Interviewer: This site on a bacterial HNH endonuclease mixes greasy helical side chains with charged and polar groups. How does a nanobody cover the first without burying the second unpaired?

Designer: That is the question for each mutation. All structures and binding effects here are predicted by computation, not measured in a laboratory.

Interviewer: The target sequence is: MKLTSELVPKTAWYSNVRSNVTRAEWDVIRHQVYANAGNICEICGGKGKRHAVECHEVWEYDDNTNIQKLVRMIALCPACHSVKHLGRARAVGIYNEALAQLQKVNGITAAEANAYSSTVFAQWRERSKYKWKLDIKNLNKYINKIKKTGKNYAW

The starting nanobody is: QVQLQESGGGLVQAGGSLRLSCTYSGQDANIRPMGWFRQAPGKERETVATISVLGLVTQYADAVKGRFTISRDNAKDTVYLEMNSLKPEDTAVYYCASGRKRGTSLEILNWGQGTQVTVSS

A model of the two together, with the target as the first chain:
């Protein structure tokens, strides 16, 4: 499937890049990501209405080692990004819109999208029983590019 | 969970320079903001300098601005404090710390063991 959902385990909610960097640092990361994607969604090729794309952290979870690896940052339209955050989509009342995007992008039925969503939440529940070790070696490529720009930033 | 090891302290003459190093390890260590703190005999521990996760944002105590520089190298899991134009009032135990961002401030979560810096007249 082109569009998947990888929910962040409860035990890892505060171990992400966005929660730990300054706003200035996040802006440098996300603007690089948007430029590299040509300001379109890297999954569906679409754009949002108020803003074209949002920056999403792509994490890979190894259930055998409990290692959570940052793979890359990706530009997503708001619709595809809502599929990455199905729990938040439920909480803010856009879950049906997120499922519709999942169906559209993947070419699957409503029944298949609902079954997939059930597996996503089941996986999240299981992963949330464990602590996760971070592997963020891939963050270094964004750090190196920041230093090459030479800009000064305030806290 | 995060471990911090300071090095580079010692005895130096006023006007001299030292470079402190702090290696960090453990879960989430390289995604945490870091800082240097100091405690002189009979005084409260005070902030010397702080640095953001990617190193773009630094803050300094007024007493050290222009003389001290904080930096970090996440590839080496190390934070540095370059101290120049040292004064006797800089004499203290210097501590490396890791924390997390809380709005515009840092909440300190872990401390190193400390390294003594002594500046003689």
């Amino acid at each position: 499937m082109k569009l998947t959902s990888e929910l962040v385990p409860k035990t890892a909610w505060y171990s992400n890049v966005r929660s730990n960097v300054t706003r200035a640092e996040w802006d440098v990361i996300r603007h690089q990501v948007y430029a590299n994607a040509g300001n379109i969604c890297e999954i569906c090729g679409g754009k949002g209405k108020r803003h074209a794309v949002e920056c999403h952290e792509v994490w890979e979870y190894d259930d055998n080692t409990n290692i959570q690896k940052l793979v890359r940052m990706i530009a997503l339209c708001p619709a595809c990004h809502s599929v990455k955050h199905l729990g938040r989509a439920r909480a803010v009342g856009i879950y049906n819109e997120a499922l519709a995007q999942l169906q559209k992008v993947n070419g699957i039925t409503a029944a298949e999208a609902n079954a997939y969503s059930s597996t996503v939440f089941a996986q999240w529940r299981e992963r949330s029983k464990y602590k996760w070790k971070l592997d963020i070696k891939n963050l270094n490529k964004y750090i190196n590019k920041i230093k090459k720009t030479g800009k000064n930033y305030a806290w | 969970q995060v471990q911090l090891q300071e090095s580079g302290g010692g005895l130096v003459q006023a006007g001299g320079s030292l470079r402190l190093s702090c290696t960090y390890s453990g879960q989430d260590a390289n995604i945490r903001p870091m800082g240097w703190f100091r405690q002189a005999p009979g005084k409260e521990r005070e902030t010397v300098a702080t640095i953001s996760v990617l190193g773009l944002v630094t803050q300094y105590a007024d007493a050290v601005k222009g003389r001290f520089t904080i930096s970090r190298d996440n590839a080496k899991d190390t934070v540095y404090l370059e101290m120049n134009s040292l004064k006797p009032e800089d004499t203290a135990v210097y501590y490396c710390a890791s924390g997390r961002k809380r709005g515009t401030s840092l909440e300190i979560l872990n401390w190193g063991q400390g390294t003594q810096v002594t500046v003689s007249s």

With each chain numbered sequentially, rather than by an antibody scheme, where does the binder sit?

Designer: Its CDR1 lies against target S15, V17, N20, L134 and I136. CDR2 hydrogen-bonds to target E25, reaches the helical I29, L139, I143 and I146, and touches the terminal W155. This design is our first lead.

Interviewer: The first trial combines I31→H in CDR1 with S52→D and L54→H in CDR2.

Designer: It comes out far behind in the prediction, with no reliable placement. Binder I31 and L54 cover largely hydrophobic patches, where histidine may be too polar. Aspartate also puts a negative charge where S52 hydrogen-bonds to target E25. Any of these could be responsible.

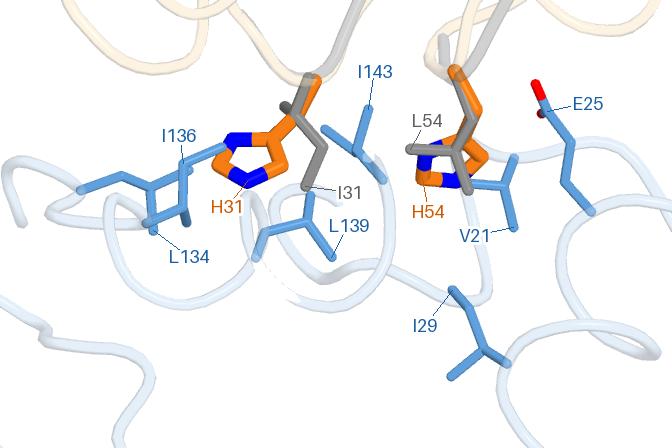
L54→H and I31→H laid onto the earlier pose near target E25, I29 and I136, with old side chains gray, new ones orange and target residues blue. These views use one predicted model apiece and draw its polar contacts as dashes; a bond that most other predictions lack is treated as absent in the text.

Interviewer: What about V53→I and V57→T in CDR2, with T104→G in CDR3?

Designer: Predicted affinity falls. I53 keeps valine's contacts with target N20 and V21. T57 gains a hydrogen bond to the backbone of target Y153 but leaves T22, and G104 gives up a faint touch on W155. The contacts offer no clear culprit.

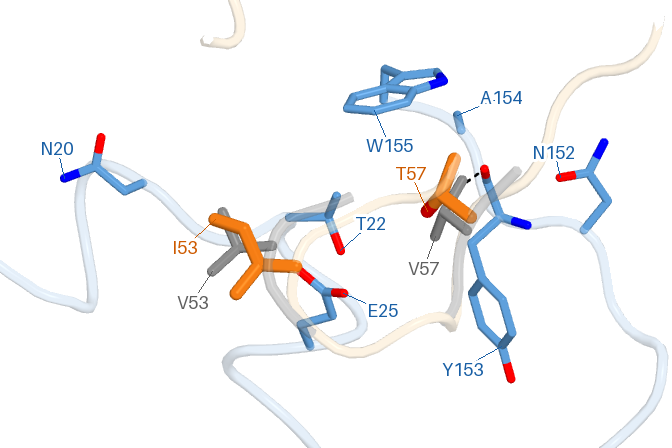
V57→T and V53→I with target N20, T22, Y153 and W155.

Interviewer: And V57→A alone?

Designer: This is a better predicted binder and becomes the current lead. Valine touches target T22, Y153, A154 and W155, while alanine keeps only W155. However, binder L56 gains contact with target V28 and a backbone hydrogen bond with Y153, and binder T50 reaches W155. The smaller side chain may let the loop settle more comfortably.

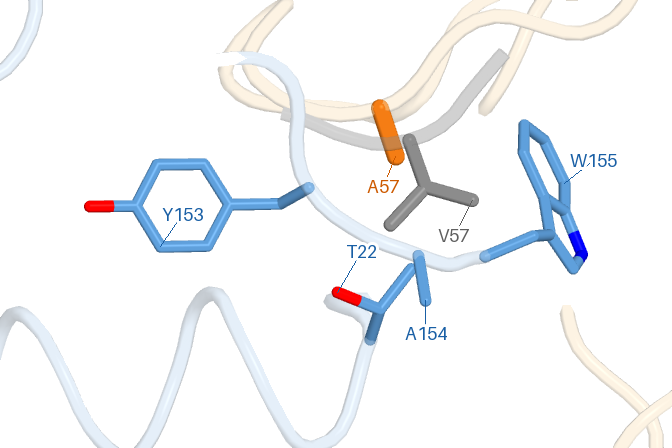
V57→A beside target T22, Y153, A154 and W155.

Interviewer: Next come N30→W in CDR1 and Q59→I in CDR2.

Designer: The pair is predicted to impair binding. Tryptophan keeps asparagine's contact with target I136 and adds L139, while isoleucine lies against W155 as glutamine does. The added hydrophobic contact brings no net benefit, for reasons that are unclear.

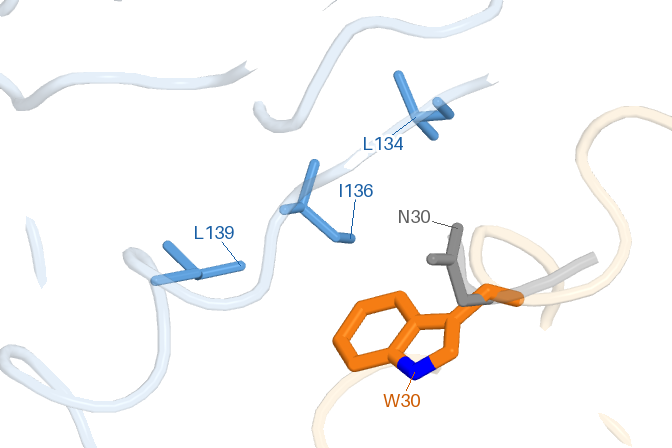
N30→W near target L134, I136 and L139.

Interviewer: How do D28→P and I31→L in CDR1 fare with I51→M in CDR2?

Designer: They come out behind in the prediction. L31 retains isoleucine's contacts and adds target S15, while positions 28 and 51 only graze the target before and after. Binder T50 loses target W155. Proline might constrain the loop awkwardly, but its effect is not isolated.

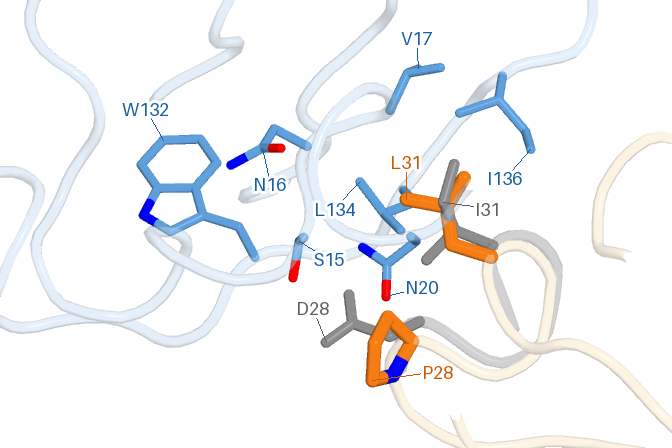
I31→L and D28→P near target S15, V17, N20 and L134.

Interviewer: Suppose N30→W is paired with T50→K in CDR2.

Designer: That is expected to reduce affinity. W30 now touches target L134 as well as I136, and K50 meets W155 as threonine does. Both trials containing W30 trail the lead, which hints at a poor fit, though each carries another mutation.

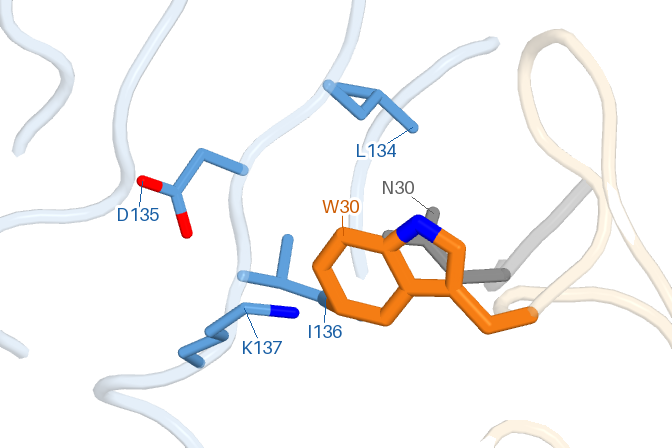
N30→W beside target L134, D135, I136 and K137.

Interviewer: What happens with L54→F and L56→V in CDR2, plus L106→F in CDR3?

Designer: The result is a poorer predicted binder. F54 adds target V21, L139 and I146 to leucine's contacts, but the backbone hydrogen bonds from binder positions 54, 55 and 56 to target E25 disappear. V56 trades E25, V28 and Y153 for K147, and position 106 stays against W155. Leaving that carboxylate without its backbone partners may outweigh the wider coverage.

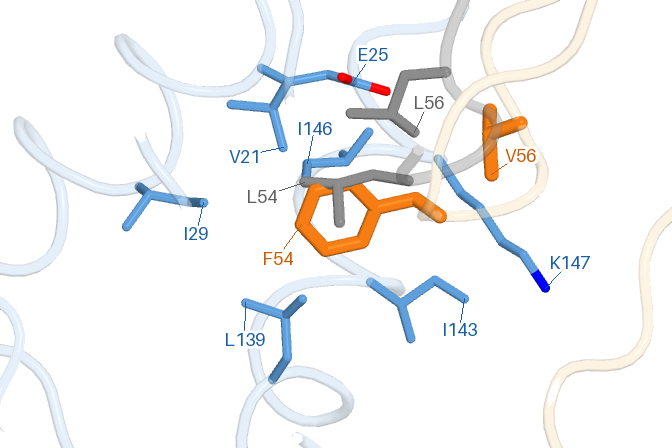
L54→F and L56→V among target E25, I29, I143 and K147.

Interviewer: And L54→F by itself?

Designer: Predicted affinity falls here too. The ring makes the same wider contacts and keeps its backbone hydrogen bond to target E25, while binder L56 loses target V28. Perhaps the loop, with its present neighbours, cannot take the extra bulk without cost.

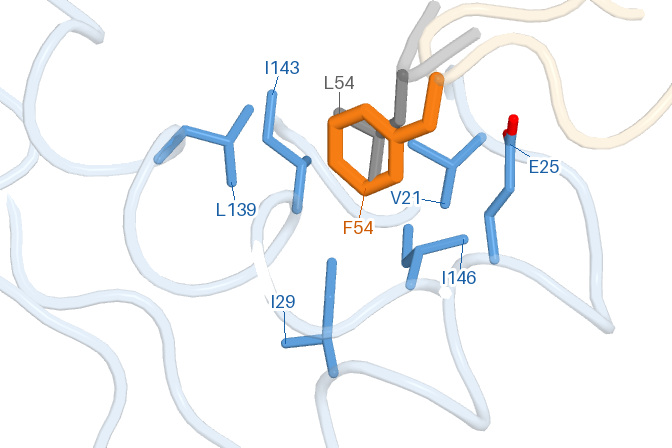
L54→F amid target V21, E25, I29, L139, I143 and I146.

Interviewer: The next trial takes T50→I with L54→Q.

Designer: It is a much poorer predicted binder, and its position on the target is uncertain. T50 touches target W155, and L54 nestles against I29 and I143. A polar amide probably suits that greasy patch badly, although I50 may share the blame.

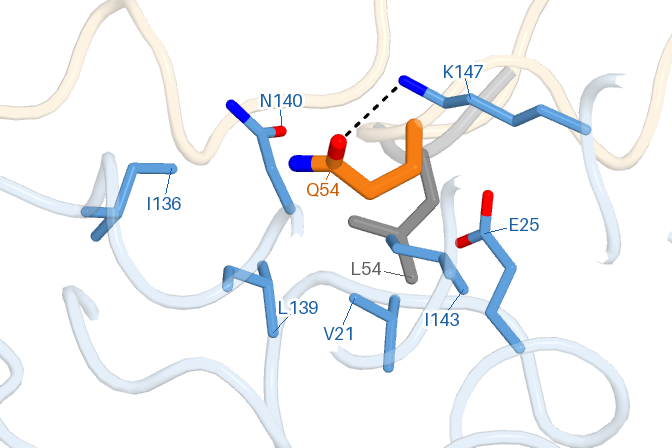
L54→Q near target V21, E25, L139 and I143.

Interviewer: What of Q27→W in CDR1, together with S52→I and V53→S?

Designer: Predicted affinity falls sharply. Q27 has no lasting contact in the current lead, whereas tryptophan lies along target K131, W132 and K133. But I52 cannot make serine's hydrogen bond to target E25, S53 lets go of N20 and V21, and binder L54 loses E25 and I29. The CDR1 gains apparently cannot make up for a loosened CDR2.

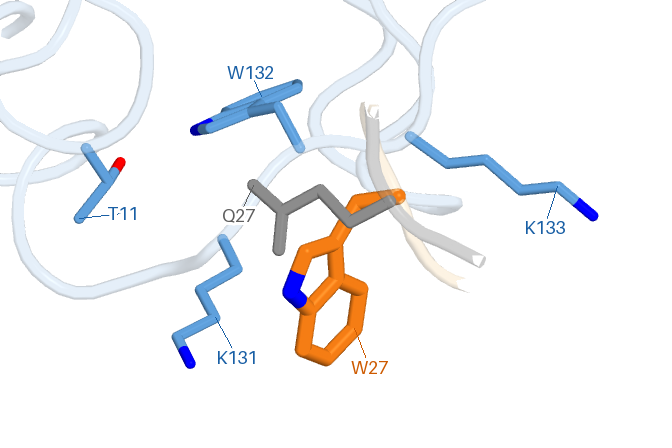
Q27→W beside target T11, K131, W132 and K133.

Interviewer: Staying in CDR2, how about G55→Y and L56→D?

Designer: They are predicted to impair binding severely, and no dependable pose emerges. Both original residues hydrogen-bond to target E25 through their backbones. Tyrosine may crowd the turn, while aspartate replaces a leucine touching target V28 and Y153 with a charge that could repel E25.

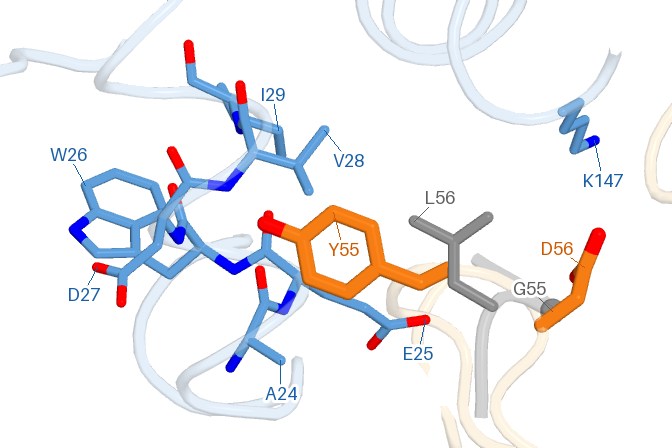
L56→D and G55→Y laid onto the earlier pose near target E25, D27 and V28.

Interviewer: And P33→W alone, in CDR1?

Designer: It comes out far behind in the prediction, without a convincing pose. The compact proline rests against target W155. Tryptophan may be too large for the space, or the loop may need proline's rigidity.

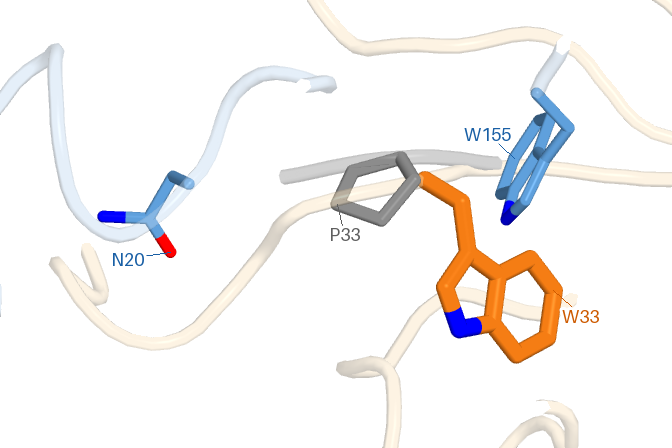
P33→W laid onto the earlier pose beside target N20 and W155.

Interviewer: What does G55→D do?

Designer: It is expected to reduce affinity greatly. Aspartate forms a salt bridge with target K147, but glycine's backbone hydrogen bond to target E25 is gone. Glycine can adopt backbone angles that strain other residues, so the turn may depend on it. That would also fit the trial containing Y55.

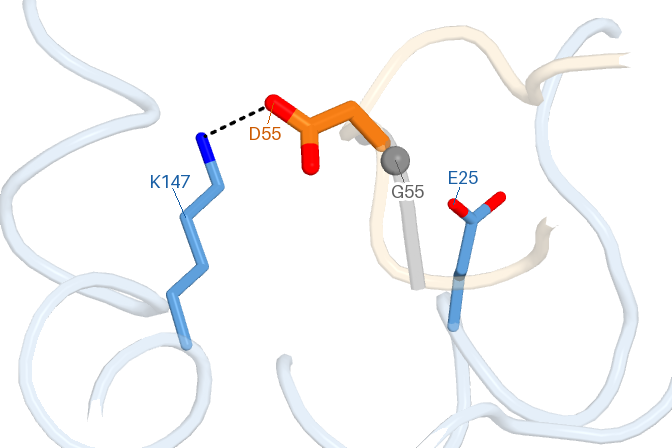
G55→D with target E25 and K147.

Interviewer: Now S52→Y together with L54→F.

Designer: Predicted affinity rises, and both mutations enter the current lead. Tyrosine gives up serine's hydrogen bond to target E25 but spreads over N20, V21 and T22, still touching W155. F54 fills the patch formed by target V21, I29, L139, Y142, I143 and I146. Binder P33 switches from target W155 to N20, and Q27 gains a backbone hydrogen bond with target L134.

Since F54 alone trails the same lead, Y52 makes the difference in this setting, perhaps by reseating the loop. We cannot say how Y52 would fare without F54.

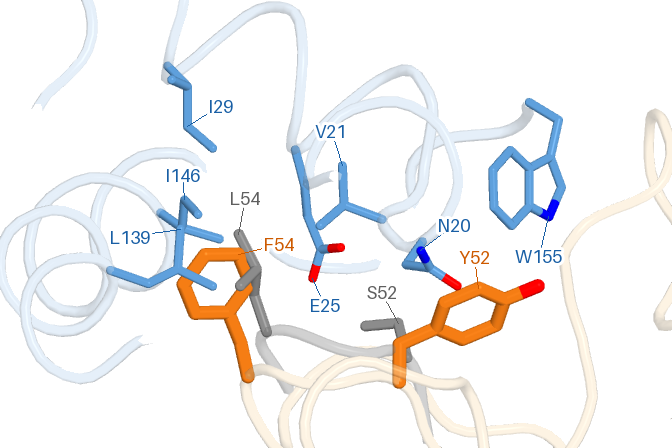
L54→F and S52→Y against target N20, V21, E25, I29 and L139.

Interviewer: What follows from N30→S, Y52→S and T104→G?

Designer: That is a far poorer predicted binder. S52 recovers the hydrogen bond to target E25 but surrenders the ring's coverage of N20, V21 and T22. S30 loses asparagine's hydrogen bond to the target L134 backbone, binder Q27 loses its own, and G104 only brushes W155. This fits an important role for Y52, without isolating it.

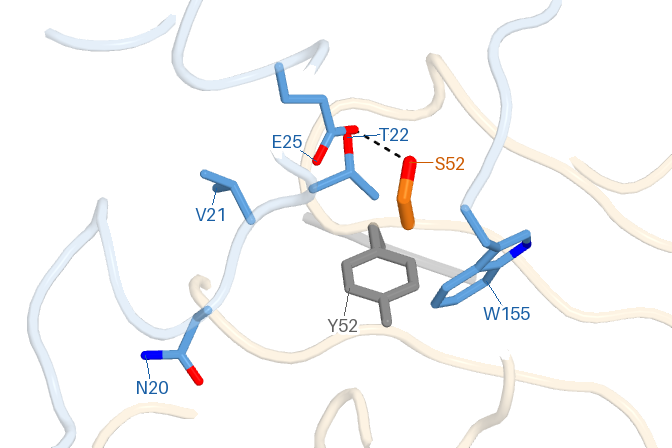
Y52→S beside target N20, V21, T22, E25 and W155.

Interviewer: How about P33→Q with L56→W?

Designer: Predicted affinity drops steeply, and the binder has no trustworthy placement. In the current lead, P33 touches target N20, and L56 lies against I146 and K147. Glutamine may loosen CDR1 and tryptophan may crowd the helix, but their effects cannot be separated.

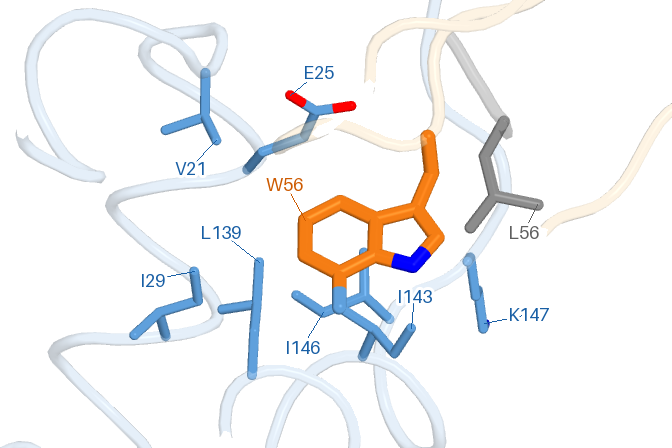
L56→W near target E25, I143, I146 and K147.

Interviewer: And N30→E, I31→L and Y52→D?

Designer: They come out far behind in the prediction, again with an unsettled pose. Glutamate cannot donate a side-chain hydrogen bond as N30 can, and leucine reshapes the contact with target V17 and I136. Aspartate replaces the ring covering target N20 to T22 with a charge near E25. Repulsion is plausible, as in the first trial, but unproven.

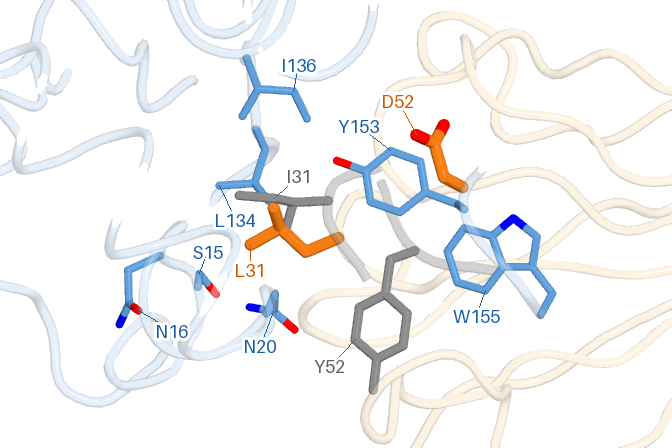
I31→L and Y52→D near target N20, L134, I136 and W155.

Interviewer: What about G99→L, L106→M and E107→I, all in CDR3?

Designer: They are predicted to improve binding, and all are carried forward. None of the new side chains makes lasting contact with the target, and among the old residues only G99 grazes N20. Elsewhere, binder I31 gains target S15 and binder T104 loses W155. These contacts do not explain the gain, which might come indirectly from CDR3's shape.

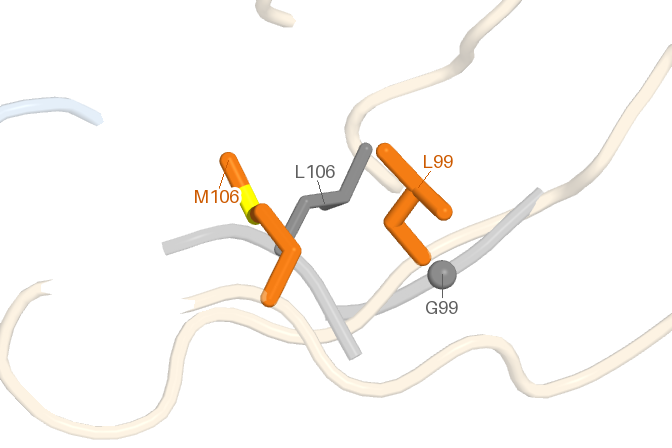
G99→L and L106→M, with no target residue close enough to be drawn.

Interviewer: Which design is best overall?

Designer: That last one, carrying S52→Y, L54→F, V57→A, G99→L, L106→M and E107→I. It is a far better predicted binder than the start, with a confidently modelled interface.

Its sequence is: QVQLQESGGGLVQAGGSLRLSCTYSGQDANIRPMGWFRQAPGKERETVATIYVFGLATQYADAVKGRFTISRDNAKDTVYLEMNSLKPEDTAVYYCASLRKRGTSMIILNWGQGTQVTVSS

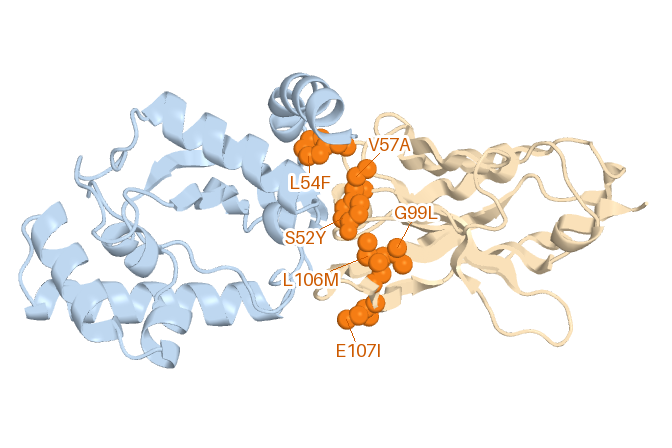
The whole final complex, with the target pale blue, the binder pale orange and side chains that differ from the start as orange spheres.

Interviewer: So what does this target want from a binder?

Designer: The predictions favor paired aromatics in CDR2, with Y52 over target N20, V21 and T22, and F54 in the patch around I29, L139, I143 and I146. Around them, they favor glycine at binder position 55 and modest aliphatic side chains, with V53 against target L139, L56 against I146 and K147, and a small alanine at 57.

In CDR1, binder Q27, D28 and N30 supply hydrogen bonds to target T11, S15 and L134, respectively. Hydrophobic I31 covers target V17, L134 and I136, and compact P33 meets N20. CDR3 contributes little directly beyond R100 against target Y14, and its hydrophobic mutations are favored only as a group.

The predictions disfavor aspartate at 55 and tryptophan at 33. Less certainly, since these come with other mutations, they disfavor acids at 52 and 56, polar residues at 54 and tryptophan at 30. An extra contact or salt bridge is not enough by itself, and a side chain's predicted value can depend on its neighbours.